Mutations in a minibinder directed at a ThiS family protein

A phenylalanine in a loop marked the binding site on the target, a ThiS family protein from Couchioplanes caeruleus. The site also took in two short helical stretches and a tail ending in a pair of glycines. All structures and effects on binding described here were computed, not measured in experiments.

Target sequence: MHIRLPGTLLHYVGHSDALIYDAGTVRDALSMLVQEYPPLGLVLLDPTGQVQRFHSLFLNGEQLRNDELDRSAAADDRLEVLTAIAGG

Starting binder, 93 residues: SMEEEIRRLAREFDRLLDEFYRKLPEALDIAMGGGELDEAKVRRLIRELEEIKRKIMAVARKLGEMGQVNYDMVEYMLNVLLRNLRNAFRAAQ

This is the structural model for those sequences.
Amino acid sequence: MHIRLPGTLLHYVGHSDALIYDAGTVRDALSMLVQEYPPLGLVLLDPTGQVQRFHSLFLNGEQLRNDELDRSAAADDRLEVLTAIAGG
Amino acid sequence: SMEEEIRRLAREFDRLLDEFYRKLPEALDIAMGGGELDEAKVRRLIRELEEIKRKIMAVARKLGEMGQVNYDMVEYMLNVLLRNLRNAFRAAQ
């Protein structure tokens, strides 16, 4: 799975754009990401392990809800993280 | 014009938000690093982040009145991030 972070989170990964994880689910890929970059975990996830409400997830362009993180992940899947603070 | 004012405020908001996001990872790295804790540096970064938050919220109020940002979500996000940093720092002491 390929993970793309918003510009606001790139500081946590040294602006790497090669975040690639061999994971069976979206949840596993996010777990691998925050294990590699532990400070990112405090910004990306809440204490229950769900994605913070000010972020949105898109899997291959389709928005995921927090209850969909156990969906199967393929090697060519693309997960995009956005920070959703625009618009009133 | 109103459009020029919106663009000016949006650039200021983006600049302040970027400054916040550059400093927060630095503070988290120190607080979570597991080595010798530079407490004075983390306390300074927390104070700086709190000042930046105040500036962000002032700009976000104006932009929110213009329908450009979600003021309450910006405030929630910055409060969550600062709380998480303070908790990580407390745990490292």

The binder met this site with its first helix, its third helix and the loop preceding the third. Each candidate was made from, and compared with, the reference, meaning the best design up to that point. All mutations were in the binder, and they were carried forward only where stated.

1. Y21L and M32Y altered the first helix, where Tyr21 rested against target Thr8 and Met32 against target Pro38, Pro39 and Leu42. Incorporating the pair was predicted to reduce affinity. Leu21 still reached Thr8, but Tyr32 missed Pro38. A rigid ring may have fitted the prolines less well than flexible methionine, although neither mutation was tested alone.

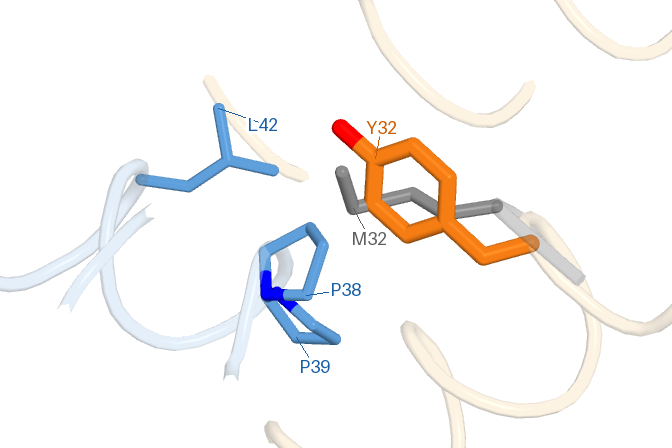
M32Y beside target Pro38, Pro39 and Leu42, with the old side chain gray, the new one orange and target residues blue. Only one of the repeated predictions is pictured each time, with dashes for its possible hydrogen bonds; some don't hold up in repeat predictions, and the text doesn't count them.

2. Y76H and M77F changed neighbors in the third helix. Tyr76 lay against target Arg53 and Phe54, and Met77 against Phe54 and Ile85. The predicted effect was strongly unfavorable for binding. No reliable placement of the binder emerged, so the contacts offered no explanation, though a bulky ring at position 77 could have crowded Phe54.

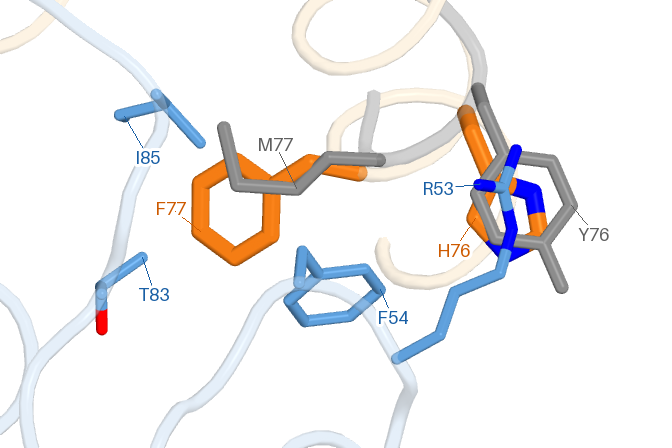
M77F and Y76H with target Arg53, Phe54, Thr83 and Ile85.

3. R22M replaced a first-helix arginine touching target His11, and N84D a third-helix asparagine hydrogen-bonded to the backbone of target Leu42. In terms of predicted binding, this was a large step backward from the reference. Met22 retained His11, whereas Asp84 only grazed Leu42 and Gln52, and contacts along the first helix shifted. Aspartate lacks asparagine's hydrogen-bond donor, a plausible cause, although R22M may have contributed.

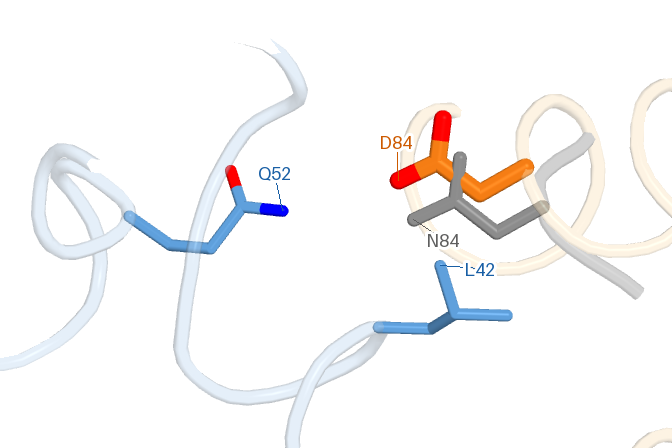
N84D near target Leu42 and Gln52.

4. L17M changed a first-helix leucine that brushed target Ile85, and N70Y a loop asparagine whose backbone hydrogen-bonded to those of target Ile85 and Gly87. Compared with the reference, this candidate showed a large loss of predicted affinity. Its position on the target was uncertain. Tyrosine might have disturbed the loop shape needed for backbone pairing, but the two effects could not be separated.

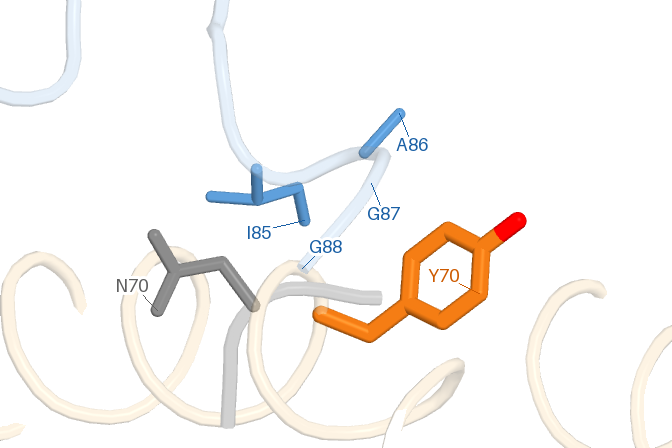
N70Y, laid onto the earlier design's pose, with target Ile85, Ala86, Gly87 and Gly88.

5. F13L shortened a first-helix side chain that leaned on target Ile85. Against the target, the variant was predicted to perform on par with the reference. Leu13 made no consistent contact, suggesting that the ring had added little, perhaps because binder Val74 and Met77 also covered Ile85.

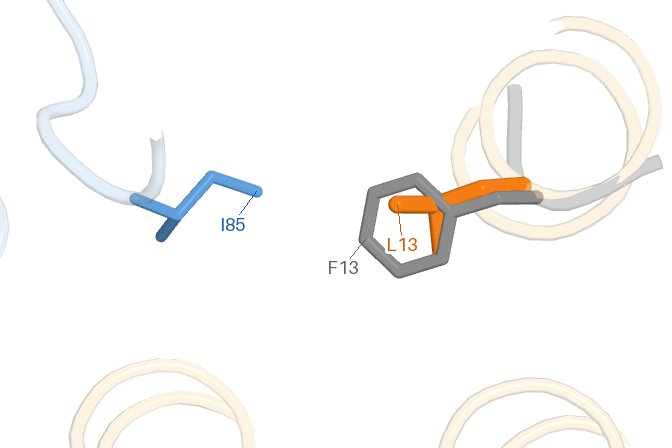
F13L beside target Ile85.

6. N70T altered the loop residue paired with the backbone of target Ile85 and Gly87, while Y76H replaced the ring against target Arg53 and Phe54. The pair was evaluated for binding, and the prediction was strongly unfavorable. His76 kept both neighbors and hydrogen-bonded to Arg53, but Thr70 lost the backbone bonds and merely skimmed Ile85. That loss seemed the likelier cause, since a branched threonine favors different backbone angles from asparagine.

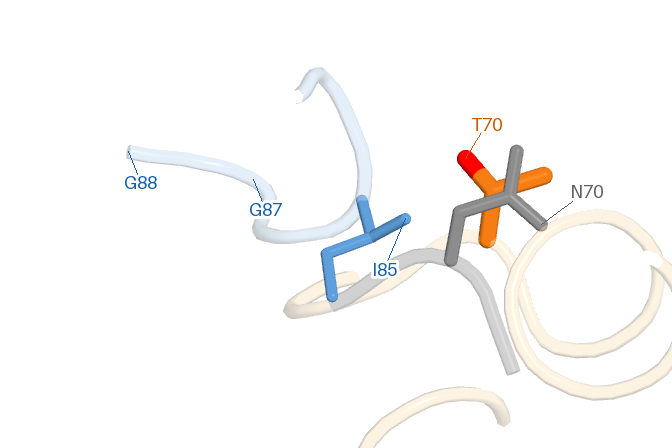
N70T with target Ile85, Gly87 and Gly88.

7. M73T exchanged a third-helix methionine that lay against target Phe54. Incorporating it was predicted to reduce affinity sharply. Thr73 made only glancing contact with Phe54, Ala84 and Ile85. The short, polar side chain probably could not reach far enough to cover the ring.

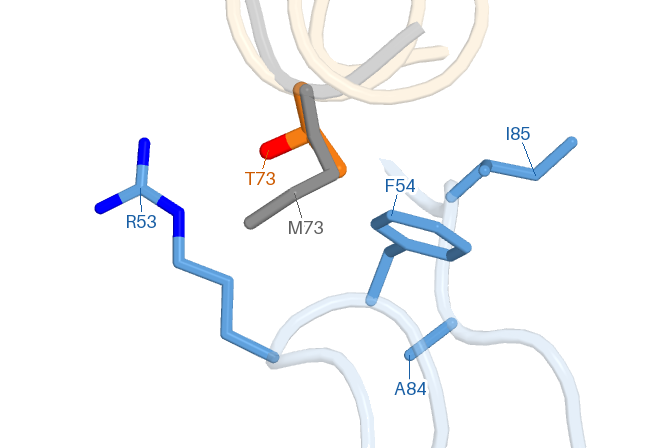
M73T with target Arg53, Phe54, Ala84 and Ile85.

8. L81E put an acid in place of the third-helix leucine nestled against target Val43 and Phe54. The computed effect was strongly unfavorable for binding. The complex had no dependable arrangement. A likely reason was the cost of burying a charge against two nonpolar side chains.

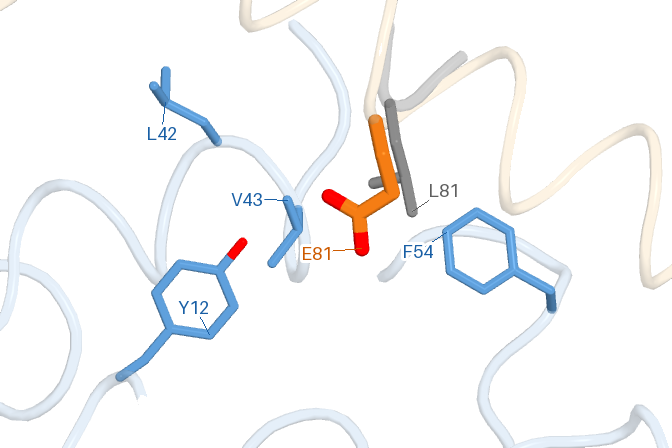
L81E with target Tyr12, Leu42, Val43 and Phe54.

9. Y21F removed the hydroxyl from the ring beside target Thr8, and Q68K changed a loop residue whose backbone bonded to target Gly87. In terms of predicted binding, the pair was an improvement and became the reference. Both contacts persisted, and binder Gly67 gained a backbone hydrogen bond to target Gly88. Longer pairing with the tail may have helped, but neither mutation could be credited alone.

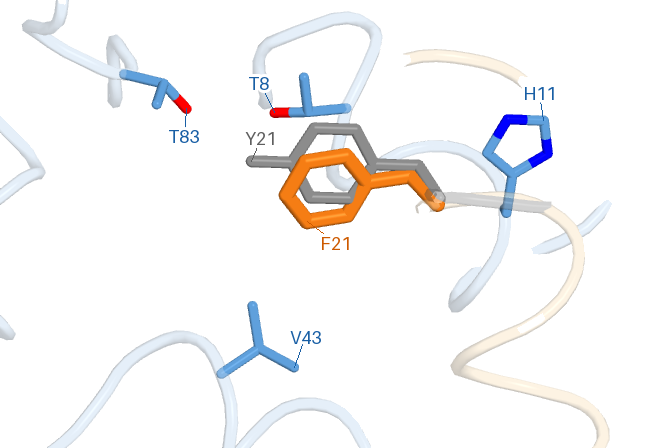
Y21F with target Thr8, His11, Val43 and Thr83.

10. F13L and F21V shrank the first-helix rings touching target Ile85 and Thr8, respectively. Compared with the reference, the candidate showed essentially no change in predicted affinity. Val21 still met Thr8, while Leu13 lost steady contact. Backbone bonds from binder Gly67 to Gly88 and from binder Asn70 to Ile85 disappeared, possibly offset by binder Leu17 reaching Ile85 and binder Pro25 reaching target His11. A ring at position 21 thus appeared dispensable.

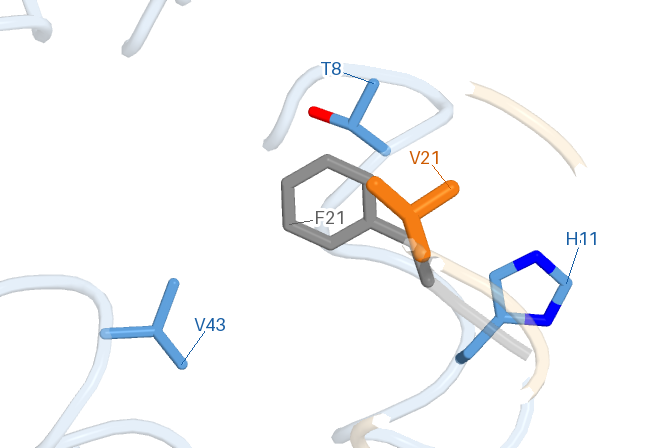
F21V with target Thr8, His11 and Val43.

11. L28M replaced a first-helix leucine set against target Tyr12 and Pro39, and K68L the loop lysine whose backbone bonded to target Gly87. The variant was predicted to perform far worse than the reference. Met28 kept Tyr12 but traded Pro39 for Leu42 and Val43. Leu68 preserved its backbone bond, while that between binder Gly67 and target Gly88 vanished. Either disturbance could have mattered.

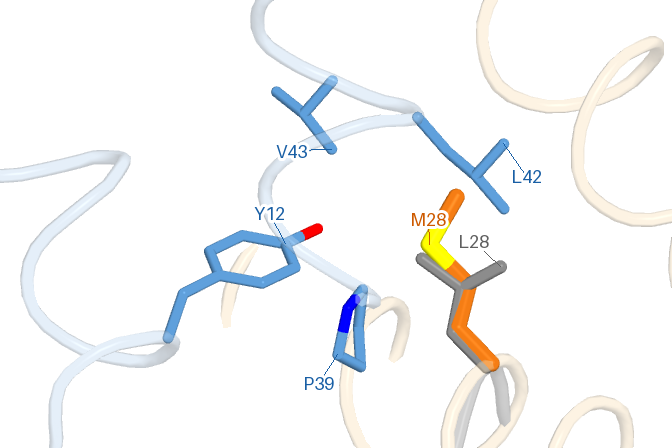
L28M with target Tyr12, Pro39, Leu42 and Val43.

12. D18V and L24V altered the first helix, where Asp18 hydrogen-bonded to target His11 and Leu24 lightly touched target Tyr12 and Val43. On evaluation, the predicted effect on binding was unfavorable. Val18 had no stable partner, and Val24 remained marginal. Binder Phe21 gained target Leu9 and Tyr12, but binder Leu28 lost Tyr12 and binder Met32 lost both target prolines. Valine suits helices poorly, so the two substitutions may have shifted this one.

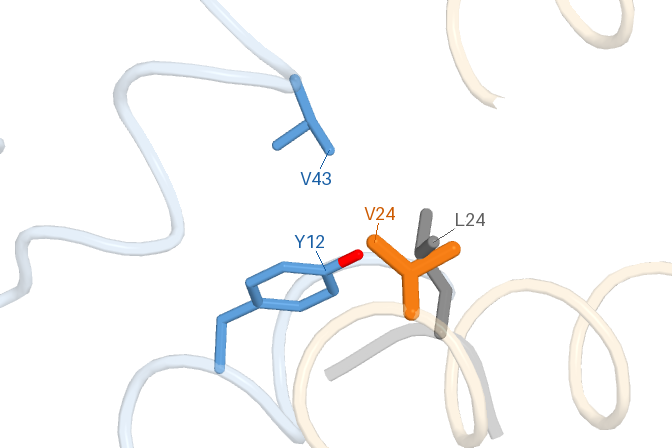
L24V near target Tyr12 and Val43.

13. Y76E replaced the ring against target Arg53 and Phe54, and L81A trimmed the leucine against target Val43 and Phe54. Incorporating both was predicted to reduce affinity greatly. Glu76 kept its neighbors and formed a salt bridge with Arg53, while Ala81 no longer held the target. The ion pair apparently could not compensate for lost nonpolar contact, consistent with the sensitivity of position 81 in candidate 8.

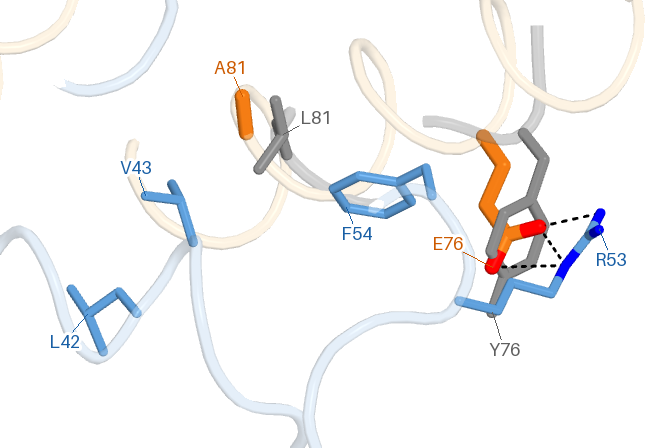
Y76E and L81A with target Leu42, Val43, Arg53 and Phe54.

14. L24R introduced a charge at the leucine bordering target Tyr12 and Val43, and Y76F removed the hydroxyl from the ring against target Arg53 and Phe54. The modelled effect was strongly unfavorable for binding. The binder could not be placed with confidence. Arginine in a nonpolar setting was the more drastic change and the likelier cause, though this remained untested.

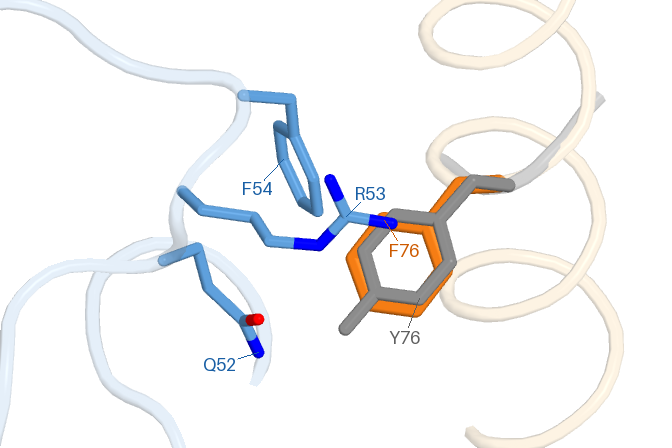
Y76F with target Gln52, Arg53 and Phe54.

15. L81N and A88S made two third-helix positions polar. Leu81 contacted target Val43 and Phe54, and Ala88 just reached target Leu42. In terms of predicted binding, this was a large step backward. Ser88 stayed peripheral, Asn81 kept Val43 but lost Phe54, and binder Leu28 lost target Pro39. Together with the glutamate and alanine variants, this suggested that position 81 needed nonpolar bulk.

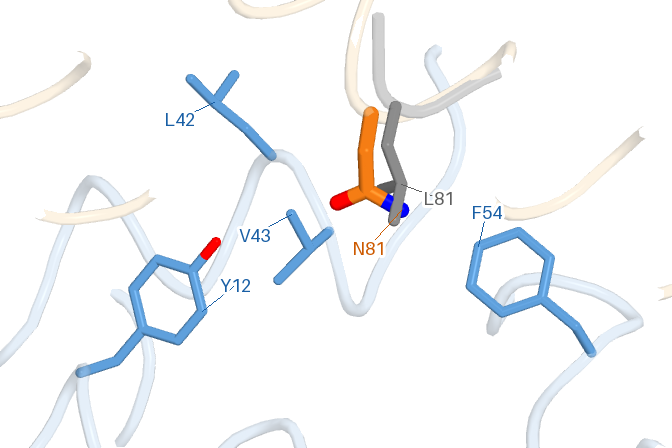
L81N with target Tyr12, Leu42, Val43 and Phe54.

16. L24Q changed the leucine at the edge of target Tyr12 and Val43, and V69Y a loop valine that skirted target Ile85, Ala86 and Gly87. Compared with the reference, the candidate showed a loss of predicted affinity. Gln24 settled against Tyr12, and Tyr69 lay along the tail, hydrogen-bonding to the Ile85 backbone. However, binder Gly67, Lys68 and Asn70 lost backbone bonds to Gly88, Gly87 and Ile85, respectively. The large ring may have displaced more useful interactions than it supplied.

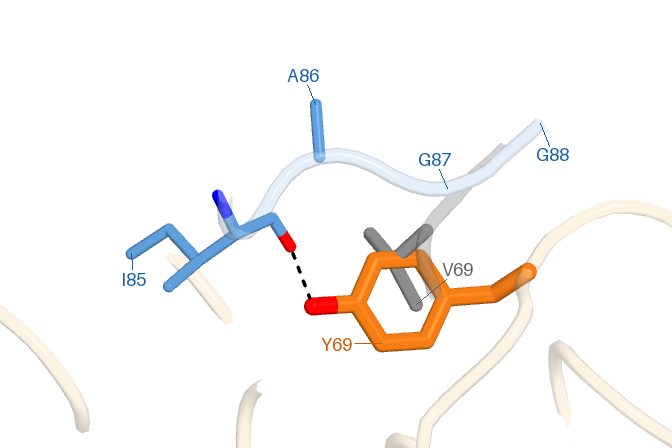
V69Y along target Ile85, Ala86, Gly87 and Gly88.

17. F13Q replaced the ring touching target Ile85, and D18E lengthened the acid hydrogen-bonded to target His11. The variant was predicted to perform better than the reference and took its place. Gln13 had no steady contact and Glu18 only brushed His11, while binder Leu17 gained Ile85 and binder Pro25 gained His11. Those same additions had accompanied no gain in candidate 10, so the contacts did not explain the result.

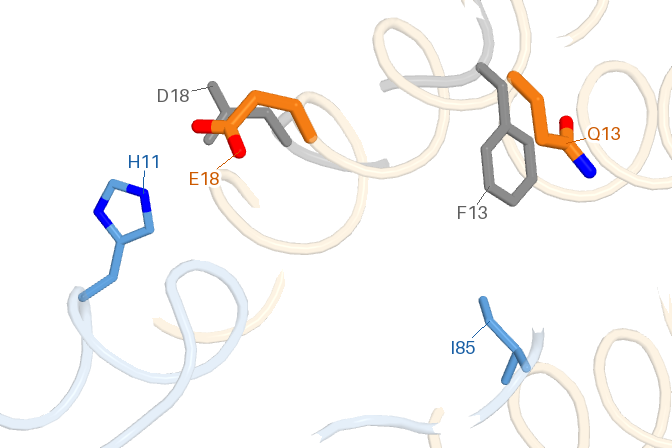
D18E and F13Q with target His11 and Ile85.

18. P25F replaced a proline within the first helix that touched target His11 and Tyr12. It was evaluated for binding, and the prediction was favorable, making this candidate the reference. Phe25 reached target Leu9, Tyr12, Pro39, Leu40 and Val43. Binder Phe21 gained Leu9 and binder Asp29 hydrogen-bonded to Tyr12, although binder Leu17 and Leu28 lost Ile85 and Tyr12, respectively. The ring probably filled a nonpolar hollow between the target's helices, and removing proline may also have steadied the binder's helix.

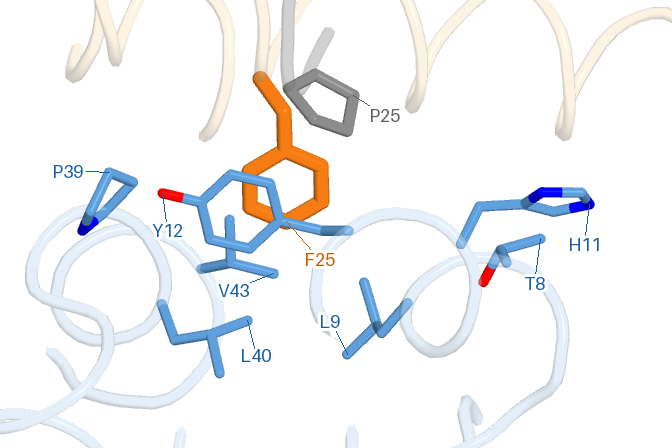
P25F among target Thr8, Leu9, His11, Tyr12, Pro39, Leu40 and Val43.

19. E18N neutralized and shortened the glutamate that grazed target His11. Incorporating it was predicted to leave affinity about the same. Asn18 made only faint contact with target Gly7, Thr8 and His11, suggesting that this peripheral position did not need a charge.

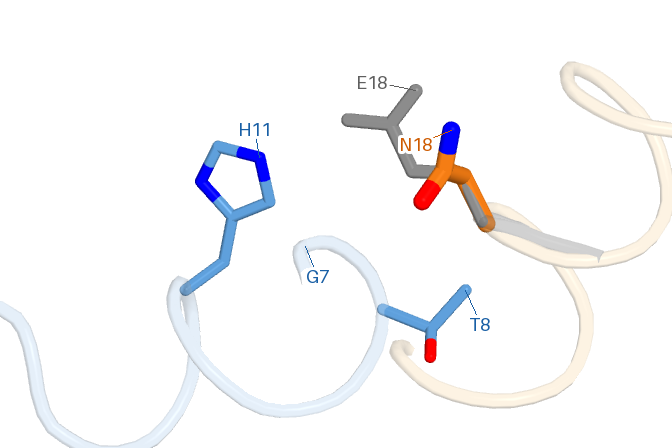
E18N near target Gly7, Thr8 and His11.

The best design overall was candidate 18, carrying F13Q, D18E, Y21F, P25F and Q68K. Its interface was modelled with confidence, and its predicted binding was far better than that of the starting binder.

Final binder: SMEEEIRRLAREQDRLLEEFFRKLFEALDIAMGGGELDEAKVRRLIRELEEIKRKIMAVARKLGEMGKVNYDMVEYMLNVLLRNLRNAFRAAQ

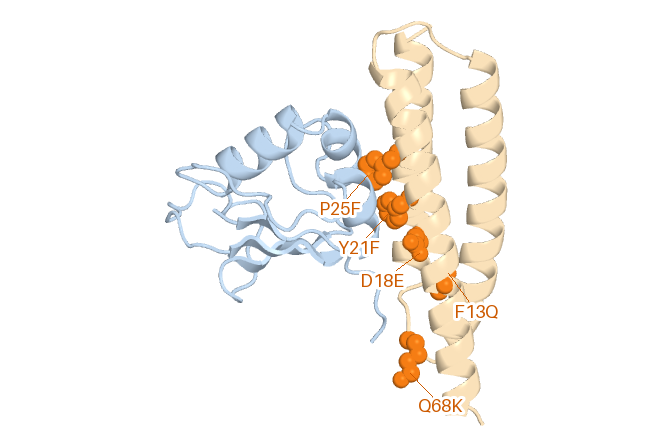
The whole final complex, with the target pale blue, the binder pale orange and side chains differing from the start as orange spheres.

The predictions favored nonpolar cover over two areas of this target. Around target Phe54, binder Met73 and Leu81 had the clearest support from single mutations, with Tyr76, Met77 and Val80 completing the patch. Between the target's helices, a large aromatic side chain at binder position 25 was favored, flanked by Phe21, Leu28 and Met32, with Asp29 bonding to target Tyr12.

Polar interactions were favored mainly with the target's backbone: binder Lys68 and Asn70 paired with Gly87 and Ile85, and the amide of binder Asn84 bonded to Leu42. Binder positions 13, 18 and 21 tolerated some variation. The predictions argued against small, polar or charged replacements at position 81 and threonine at 73. With less certainty, because the mutations came in pairs, they also disfavored replacing Leu24 or Asn70, a bulky ring at 69 and an acid at 84.